Client: The target is a carrier domain-containing protein from Streptomycetaceae: MLTDRDVRELVAGVLELDVADVGIDKSFYGDLEMDSLHKAEFVVALERATGAEFDPADAARMDSVGDVMRLLHDRHQVP

The starting design is an antibody Fv, numbered sequentially along each chain: VH: QITLKESGPTLVKPTQTLTLTCTFSGFSLDTFGTKVSWIRQPPGKALEWLASIDWLDIKTYNPSLKSRLTVTKDTSKNQVVLTMTNMDPVDTATYYCARVSNGYFDYWGQGTLVTVSS VL: DIQMTQSPSSLSTSVGDRVTITCRASQDISDYLAWYQQKPGKAPKLLIYDADSLESGVASRFSGSGSGTDFTFTISSLQPEDVATYFCQQDARKPYTFGQGTKLEIK

Modelled complex:
Amino acid sequence: MLTDRDVRELVAGVLELDVADVGIDKSFYGDLEMDSLHKAEFVVALERATGAEFDPADAARMDSVGDVMRLLHDRHQVP
Amino acid sequence: QITLKESGPTLVKPTQTLTLTCTFSGFSLDTFGTKVSWIRQPPGKALEWLASIDWLDIKTYNPSLKSRLTVTKDTSKNQVVLTMTNMDPVDTATYYCARVSNGYFDYWGQGTLVTVSS
Amino acid sequence: DIQMTQSPSSLSTSVGDRVTITCRASQDISDYLAWYQQKPGKAPKLLIYDADSLESGVASRFSGSGSGTDFTFTISSLQPEDVATYFCQQDARKPYTFGQGTKLEIK
């Protein structure tokens, strides 16, 4: 099962940040400077972690760790 | 089930390059979130993190040692390799590889003592 | 770099006693702190992660608490097999850094 720490670590890895900089409500685009290539890498990594597929509408909803956790909760995703 | 083991020379002369191999089993660097780190411990002193490599092939290094360190992986062999250049007697330590969970080290190898001496 | 300061550096106490070890970070590390046990000639063993979460298979007499800069590790009732050196480690920011350790002995 993915935790918020797991998602924060994934984001930090893709963006080459420290996990302490990836706050739960930090905007990926606005606060963390994630670009479209980073976003695609993150979504692919998340798909491998969960075994799920996320379409563009799902990806558009992912702009913070909090958003990702809410999306995963709504889909009952477990590793 | 999960094991890691360090291998390489136990005696190195000053200025030489150290190469250590971590061979592990029970997990793969192809698996989401998997990361392996190298940590060393000089006799009687604190542990010091050296480098990590993860499932995305992202490498991170301790800034104080970055110019001397290289970490690589061979996922098909379940191996991670550390190279450290220009060894000095102060680098004498037990070198560990460890699996990383999030940022902490949940499984460790037994360690290998590397002595740097003329 | 974030410096981790442990106290005390050594401690000698009796079986059954409550043991408390502290760790202070030089800057805020939230709850990104782990505690390890290391016996002579052995690799460290993870006991506590995320400041207060017990690693699977670790005895319930071990616990951790704290956030920010001040952290505490507790053994509720010391057992003979708990003789070891204990380390804290922050995983908030690279380089990951460790405390110098606390050597625990039995009187």
């Amino acid at each position: 099962m993915l935790t918020d720490r797991d998602v924060r670590e994934l984001v930090a890895g893709v963006l080459e940040l420290d996990v302490a900089d990836v706050g739960i409500d930090k905007s990926f685009y606005g606060d963390l400077e994630m670009d479209s290539l980073h976003k695609a890498e993150f979504v692919v990594a998340l798909e491998r972690a969960t075994g799920a597929e996320f379409d563009p509408a799902d990806a558009a909803r992912m702009d913070s760790v909090g958003d990702v956790m809410r999306l995963l909760h709504d889909r009952h995703q477990v590793p | 089930q999960i094991t890691l083991k360090e291998s390489g020379p136990t005696l190195v002369k000053p200025t030489q390059t150290l190469t250590l191999t971590c061979t592990f089993s029970g997990f793969s660097l192809d698996t989401f979130g998997t990361k392996v780190s190298w940590i060393r411990q000089p006799p009687g002193k604190a542990l010091e993190w050296l480098a990590s490599i993860d499932w995305l092939d992202i490498k991170t290094y301790n800034p104080s040692l970055k110019s001397r360190l290289t970490v690589t992986k061979d996922t098909s062999k379940n191996q991670v390799v550390l190279t450290m250049t220009n060894m000095d007697p102060v680098d004498t330590a037990t070198y560990y590889c460890a699996r990383v969970s999030n940022g902490y080290f949940d499984y460790w190898g037994q360690g290998t003592l590397v002595t740097v001496s003329s | 770099d974030i410096q981790m300061t442990q106290s005390p550096s050594s401690l000698s106490t009796s079986v059954g006693d409550r043991v408390t070890i502290t760790c202070r970070a030089s800057q805020d590390i939230s709850d990104y702190l782990a505690w390890y046990q290391q016996k002579p000639g052995k690799a460290p063993k993870l006991l506590i992660y995320d400041a207060d979460s017990l690693e699977s298979g670790v005895a319930s007499r071990f616990s951790g608490s704290g956030s920010g800069t001040d952290f505490t590790f507790t053994i509720s009732s010391l057992q003979p097999e708990d003789v070891a050196t204990y380390f804290c480690q922050q995983d908030a920011r690279k380089p990951y850094t460790f405390g110098q350790g606390t050597k625990l002995e039995i009187k």

How does it sit?

Consultant: Every structure and outcome we discuss is computed, not measured. Heavy-chain Phe32 rests against target Leu2, Leu10 and Ala49, and heavy-chain Trp55 against target Ala45 and Arg48. Light-chain Asp50 and Asp91 pair with target Arg5, while light-chain residues 92 to 94 meet target Asp18, Ala20 and Asp21.

Client: We begin with arginine in place of heavy-chain Ile58, which touches target Gly13, and phenylalanine in place of light-chain Tyr32, which lies against target Arg5, Val19 and Ala20 and hydrogen-bonds to Arg8. Which direction does predicted binding move?

Consultant: Upward, so both swaps enter the working design. Arg58, in CDR-H2, adds a hydrogen bond to the backbone of target Gly13. Phe32 keeps the ring's packing but loses the bond to target Arg8. The new bond may explain the gain, though this round cannot separate the swaps.

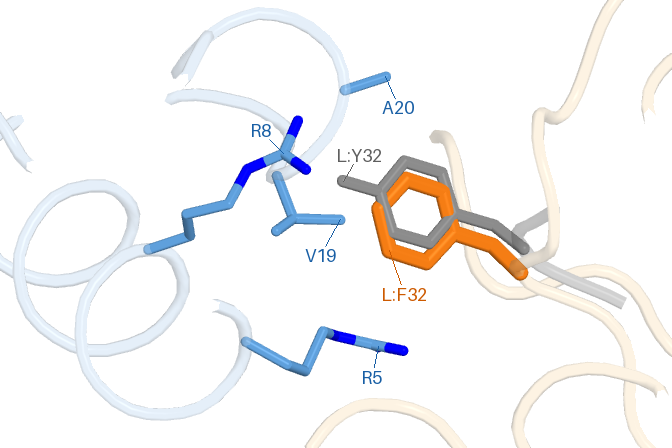
Phenylalanine (orange) in place of light-chain Tyr32 (gray), with target Arg5, Arg8, Val19 and Ala20 in blue. Only one of the repeated predictions is pictured each time, with dashes for its possible hydrogen bonds; a bond that most other predictions lack is treated as absent in the text.

Client: Next comes isoleucine back in place of heavy-chain Arg58, which bonds to target Gly13, with valine in place of heavy-chain Thr60, which has no stable contact. Is predicted affinity left intact?

Consultant: No, it drops, and neither swap stays. Ile58 still touches target Gly13, and Val60 makes no lasting contact. Heavy-chain Phe32 and Trp55 pick up target Asp6 and Ala49, respectively. The missing backbone hydrogen bond is a plausible cause, but the valine could contribute.

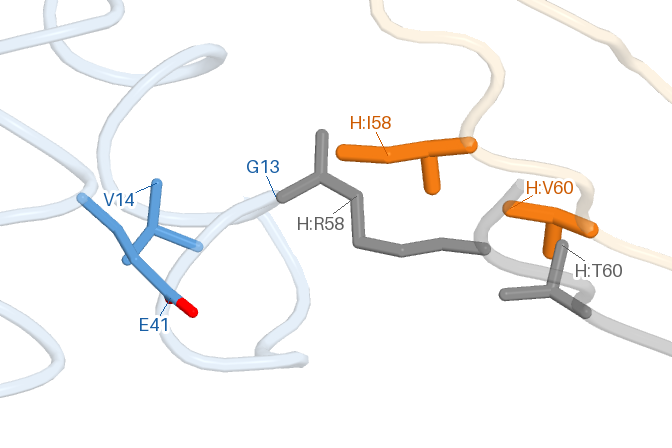
Isoleucine and valine in place of heavy-chain Arg58 and Thr60, with target Gly13, Val14 and Glu41.

Client: Light-chain Arg93, in CDR-L3, lies against target Asp18 and Ala20 and forms salt bridges with Asp18 and Asp21. Is modelled binding gained or reduced with histidine in its place?

Consultant: Reduced. Histidine keeps the packing and hydrogen-bonds to target Asp18, but the salt bridges go, and heavy-chain Asn102 leaves target Glu9. A short, mostly neutral side chain probably serves this acidic patch less well.

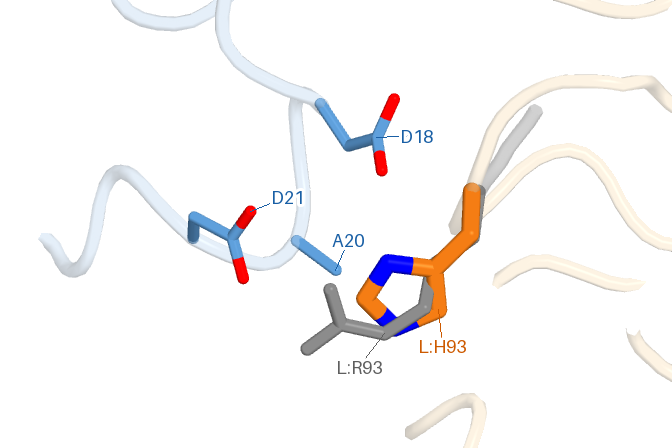
Histidine in place of light-chain Arg93, with target Asp18, Ala20 and Asp21.

Client: Light-chain Glu55, in CDR-L2, has no steady partner on the target. Might you tell me if glutamine in its place makes a weaker predicted binder?

Consultant: Not weaker, just equivalent, so glutamate stays. Glutamine finds no partner either, which suggests this charge matters little to the interface.

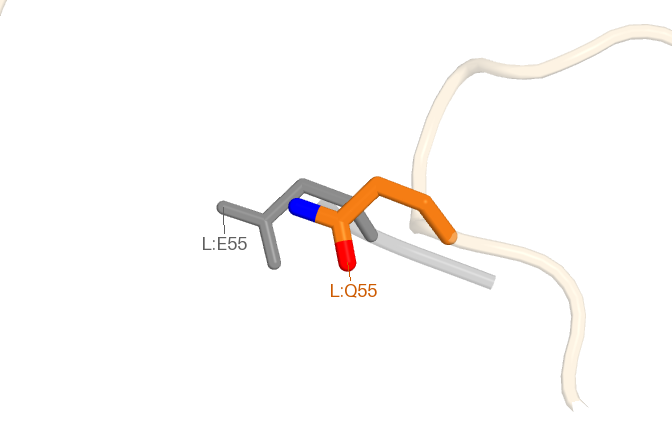
Glutamine in place of light-chain Glu55, with no target residue near enough to show.

Client: Light-chain Asp91, in CDR-L3, forms a salt bridge with target Arg5. With tyrosine in its place, is the variant expected to bind more tightly than the working design?

Consultant: No, predicted binding is weaker. Tyrosine loses the bridge and only grazes target Val19. Target Arg5 gains a bridge to light-chain Asp31 and packing with light-chain Asp50, but parts from heavy-chain Asn102. The bulky ring may be disturbing the arrangement around that arginine.

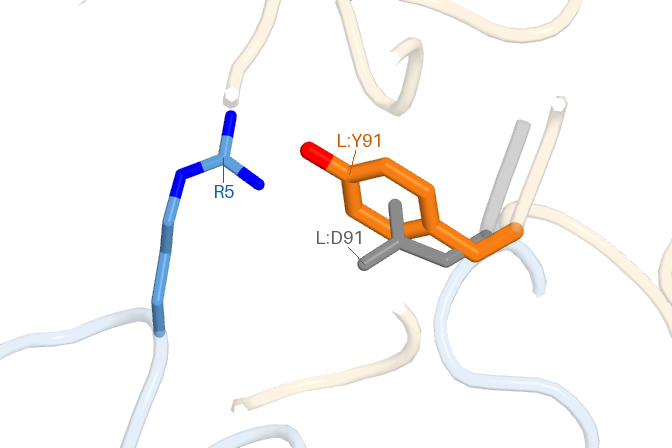
Tyrosine in place of light-chain Asp91, with target Arg5.

Client: Light-chain Phe32, in CDR-L1, covers target Arg5, Val19 and Ala20. Does glutamate in its place strengthen or weaken the modelled complex?

Consultant: It weakens it. Glutamate bridges to target Arg5 and Arg8, heavy-chain Lys35 pairs with target Glu9, and heavy-chain Phe32 reaches target Asp6. However, the ring's packing disappears, light-chain Asp50 loses its bridge to target Arg5, and heavy-chain Asn102 loses target Glu9. New charge pairs apparently cannot replace an aromatic surface here.

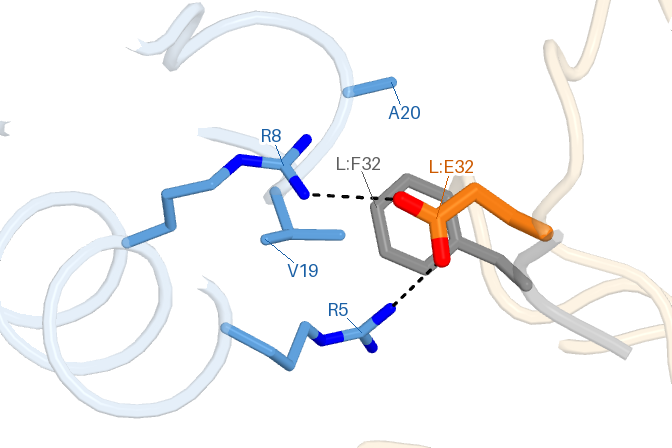
Glutamate in place of light-chain Phe32, with target Arg5, Arg8, Val19 and Ala20.

Client: Light-chain Ala92, in CDR-L3, hydrogen-bonds to target Ala20, backbone to backbone. Which way does predicted binding move with leucine in its place?

Consultant: Sharply downward. No reliable bound arrangement emerges, so there are no new contacts to read. A backbone bond needs close approach, which a larger side chain may prevent.

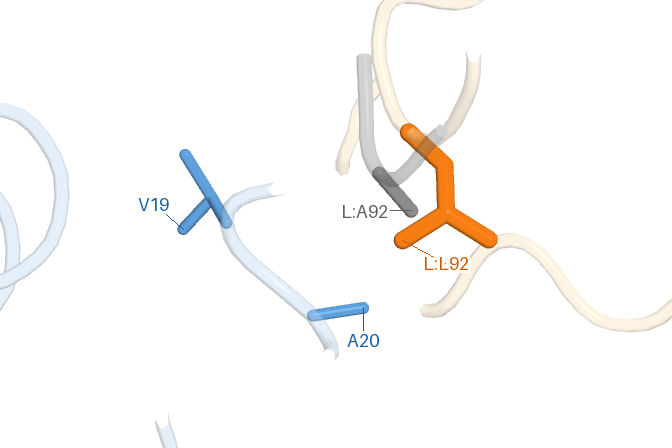
Leucine in place of light-chain Ala92, with target Val19 and Ala20.

Client: Does lysine in place of that same Ala92, the backbone partner of target Ala20, leave computed affinity intact?

Consultant: No, it falls steeply, and the binder's placement is again uncertain. Flexible, charged lysine fares like hydrophobic leucine, so size is the likelier problem. Alanine stays.

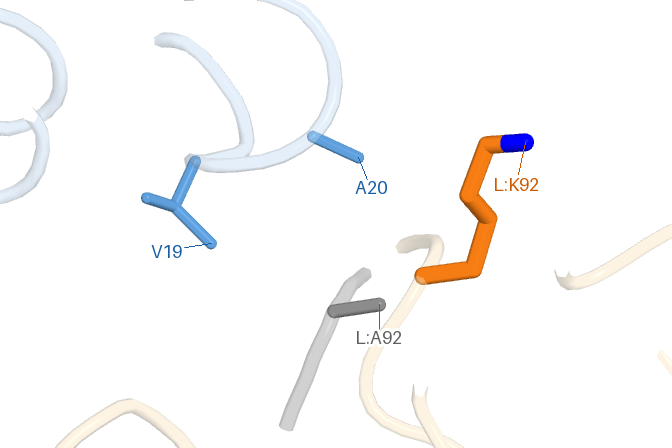
Lysine in place of light-chain Ala92, with target Val19 and Ala20.

Client: Is predicted binding gained or reduced with lysine in place of light-chain Arg93, which bridges target Asp18 and Asp21?

Consultant: Greatly reduced, with no trustworthy pose to inspect. Positive charge alone seems insufficient. Arginine's flat guanidinium group donates hydrogen bonds in several directions, which may be what spanning these aspartates takes.

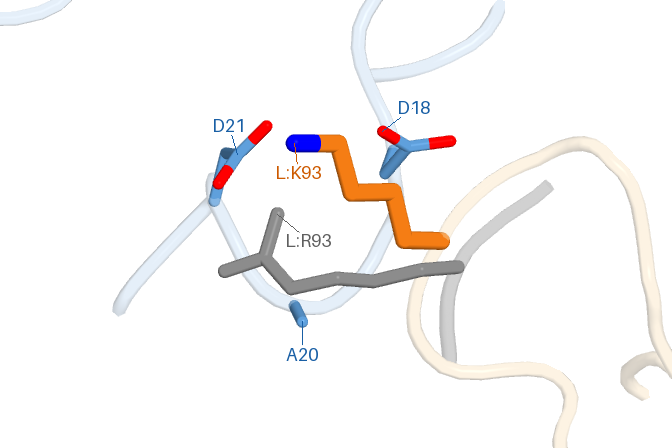
Lysine in place of light-chain Arg93, with target Asp18, Ala20 and Asp21.

Client: Heavy-chain Arg58 touches target Gly13 and bonds to its backbone. I wonder whether histidine in its place makes a weaker predicted binder.

Consultant: No weaker, just comparable, and arginine remains. Histidine preserves those contacts, touches target Val14 and hydrogen-bonds to target Glu41. Donating a hydrogen bond may matter more here than a full charge.

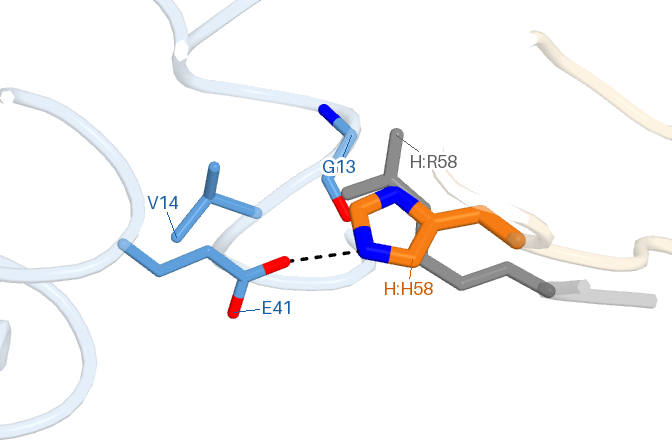
Histidine in place of heavy-chain Arg58, with target Gly13, Val14 and Glu41.

Client: Light-chain Asp50, in CDR-L2, pairs with target Arg5. With glutamate in its place, is modelled binding tighter than in the working design?

Consultant: No, it is essentially unchanged, so aspartate stays. The salt bridge survives, presumably because the flexible side chains absorb the extra length.

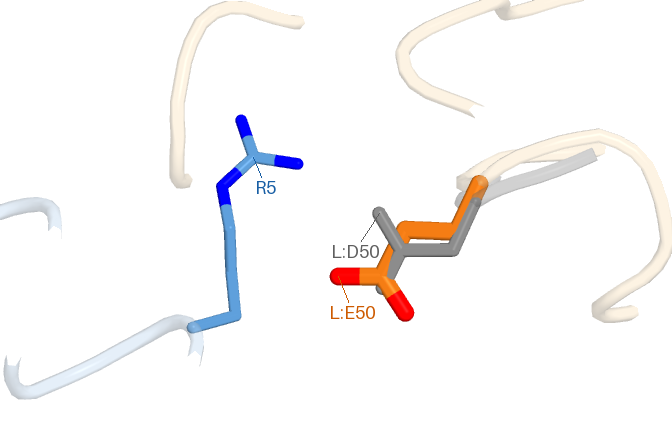
Glutamate in place of light-chain Asp50, with target Arg5.

Client: Does alanine in place of light-chain Asp91, also paired with target Arg5, strengthen or weaken the predicted complex?

Consultant: It does neither, and is not kept. Alanine merely brushes target Arg5 and Val19, so this salt bridge looks dispensable. That points to bulk, more than lost charge, as the trouble with tyrosine earlier.

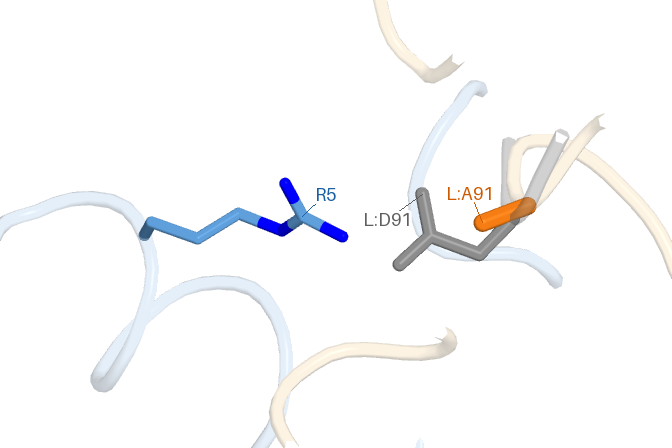
Alanine in place of light-chain Asp91, with target Arg5.

Client: Heavy-chain Val100, in CDR-H3, makes no persistent target contact. Which direction does computed binding move with threonine in its place?

Consultant: Upward, and threonine joins the working design. It has no steady target contact either, but heavy-chain Phe32 now reaches target Asp6, heavy-chain Trp55 meets target Ala49, and heavy-chain Lys35 bridges to target Glu9. The effect seems indirect: a similarly shaped but polar residue may settle the loop differently.

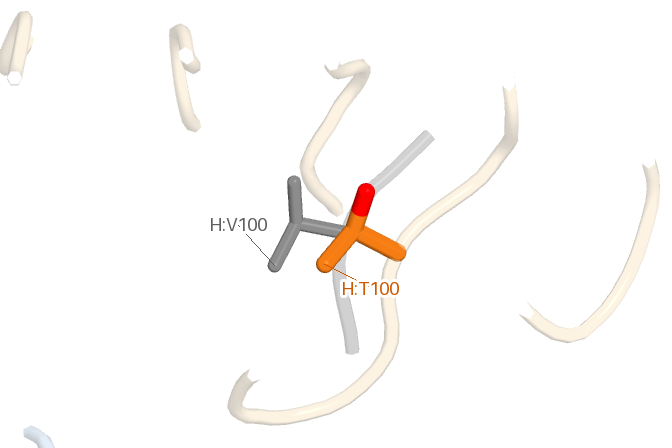
Threonine in place of heavy-chain Val100, with no target residue near enough to show.

Client: This round puts asparagine in place of light-chain Arg93, which touches target Ala20 and bridges Asp18 and Asp21. Is predicted binding gained or reduced?

Consultant: Reduced by a wide margin. Asparagine touches and hydrogen-bonds to target Asp18 alone. Light-chain Lys94 regains a salt bridge to that aspartate, while heavy-chain Leu56 loses contact with target Arg48. Asparagine probably lacks both the reach and the charge for this patch.

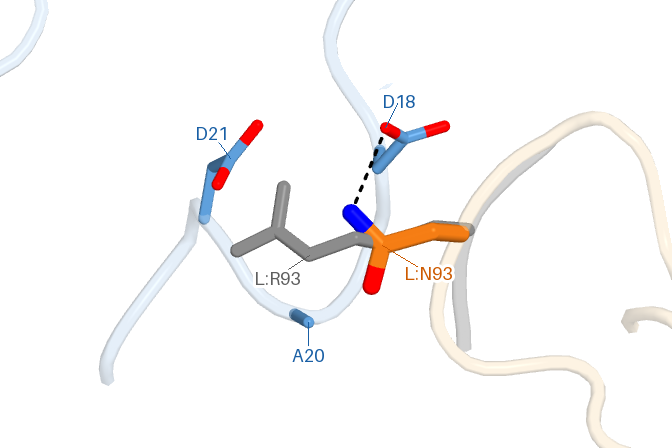
Asparagine in place of light-chain Arg93, with target Asp18, Ala20 and Asp21.

Client: Heavy-chain Asn102, in CDR-H3, rests on target Arg5 and Glu9. Could you tell me if tyrosine in its place makes a weaker predicted binder?

Consultant: A stronger one, in fact, and the swap carries forward. Tyrosine lies along target Arg5, Asp6 and Glu9 and hydrogen-bonds to Thr3 and Asp6, although heavy-chain Lys35 loses its bridge to target Glu9. A broad ring with a polar tip likely suits this charged helix surface by combining packing with hydrogen bonding.

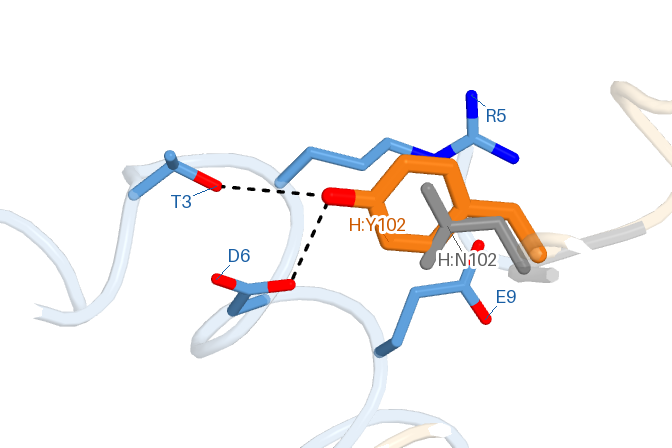
Tyrosine in place of heavy-chain Asn102, with target Thr3, Arg5, Asp6 and Glu9.

Client: Now take methionine in place of heavy-chain Phe32, which contacts target Leu2, Asp6, Leu10 and Ala49, plus tyrosine in place of light-chain Phe32, now on target Arg5 and Val19. Does the pair strengthen or weaken the modelled complex?

Consultant: Neither, so the working design stands. Tyrosine keeps the light-chain packing, while methionine retains only target Ala49. The contacts do not explain why that loss costs so little.

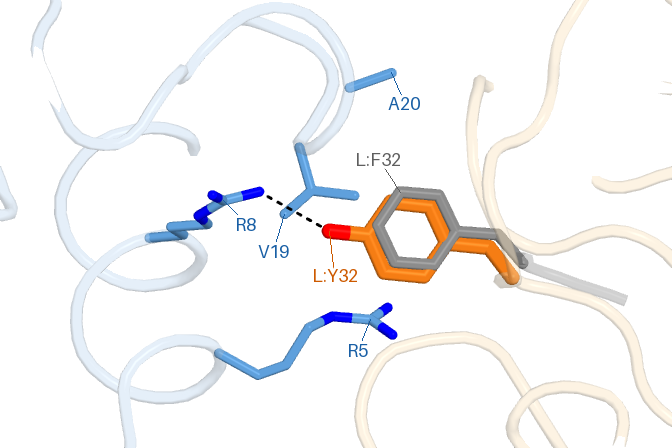
Tyrosine in place of light-chain Phe32, with target Arg5, Arg8, Val19 and Ala20.

Client: What about tyrosine in place of light-chain Phe32 alone, where the ring meets target Arg5 and Val19? Is predicted binding tighter than in the working design?

Consultant: No, it is about the same, and phenylalanine stays. Tyrosine touches the same residues, so the hydroxyl seems unimportant. This suggests heavy-chain Arg58 drives the first round's gain, though the surrounding design now differs.

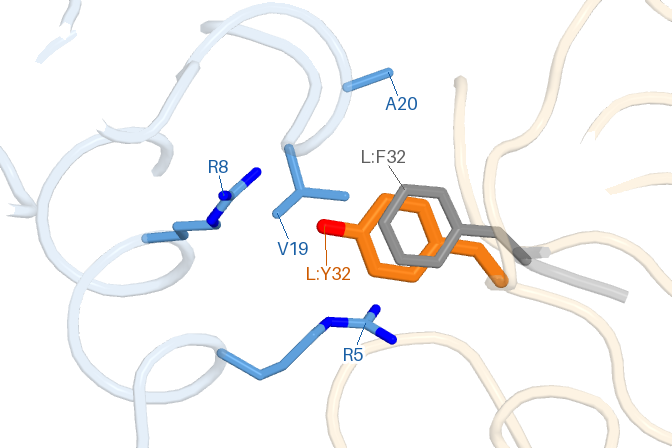
Tyrosine in place of light-chain Phe32, beside target Arg5, Arg8, Val19 and Ala20.

Client: Light-chain Arg93 still touches target Ala20 and bridges Asp18 and Asp21. With heavy-chain Tyr102 present, does asparagine in place of that arginine strengthen or weaken the computed complex?

Consultant: It weakens it, plainly though less severely than before, so arginine stays. Asparagine again touches and hydrogen-bonds to target Asp18 only, and the lost salt bridges remain a likely cause.

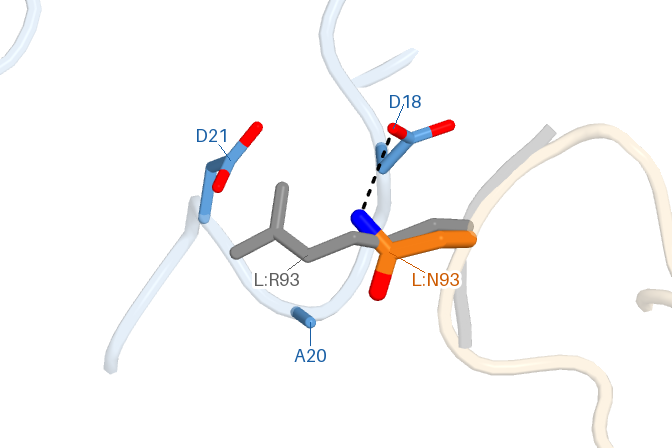
Asparagine in place of light-chain Arg93, beside target Asp18, Ala20 and Asp21.

Client: Which design comes out best overall?

Consultant: The one carrying heavy-chain Arg58, Thr100 and Tyr102 with light-chain Phe32. Its predicted binding is far better than the starting design's. In its confidently modelled interface, heavy-chain Arg58 rests on target Gly13 and now forms a salt bridge with target Glu41. Its sequence is: VH: QITLKESGPTLVKPTQTLTLTCTFSGFSLDTFGTKVSWIRQPPGKALEWLASIDWLDRKTYNPSLKSRLTVTKDTSKNQVVLTMTNMDPVDTATYYCARTSYGYFDYWGQGTLVTVSS VL: DIQMTQSPSSLSTSVGDRVTITCRASQDISDFLAWYQQKPGKAPKLLIYDADSLESGVASRFSGSGSGTDFTFTISSLQPEDVATYFCQQDARKPYTFGQGTKLEIK

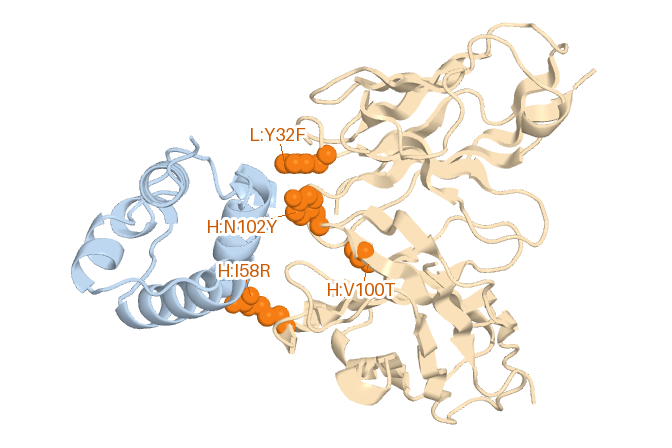
The final complex, with the target pale blue, the binder pale orange and side chains that differ from the start as orange spheres.

Client: What does this target want from a binder?

Consultant: On the light chain, the predictions favor arginine at 93 for target Asp18 and Asp21, a small alanine at 92 beside the target backbone, and an aromatic ring at 32 over target Arg5 and Val19. Either acidic residue serves at 50, and 91 accepts aspartate or alanine.

On the heavy chain, they favor tyrosine at 102 against the helix around target Asp6, threonine at 100 as apparent indirect support, and probably a hydrogen-bond donor at 58. Heavy-chain Phe32, Trp55 and Leu56 supply packing around target Arg48 and Ala49, though methionine seems tolerated at 32 and the other two are untested.

The swaps to avoid are bulky residues at light-chain 91 or 92, glutamate at light-chain 32, and histidine, asparagine or even lysine in place of light-chain Arg93.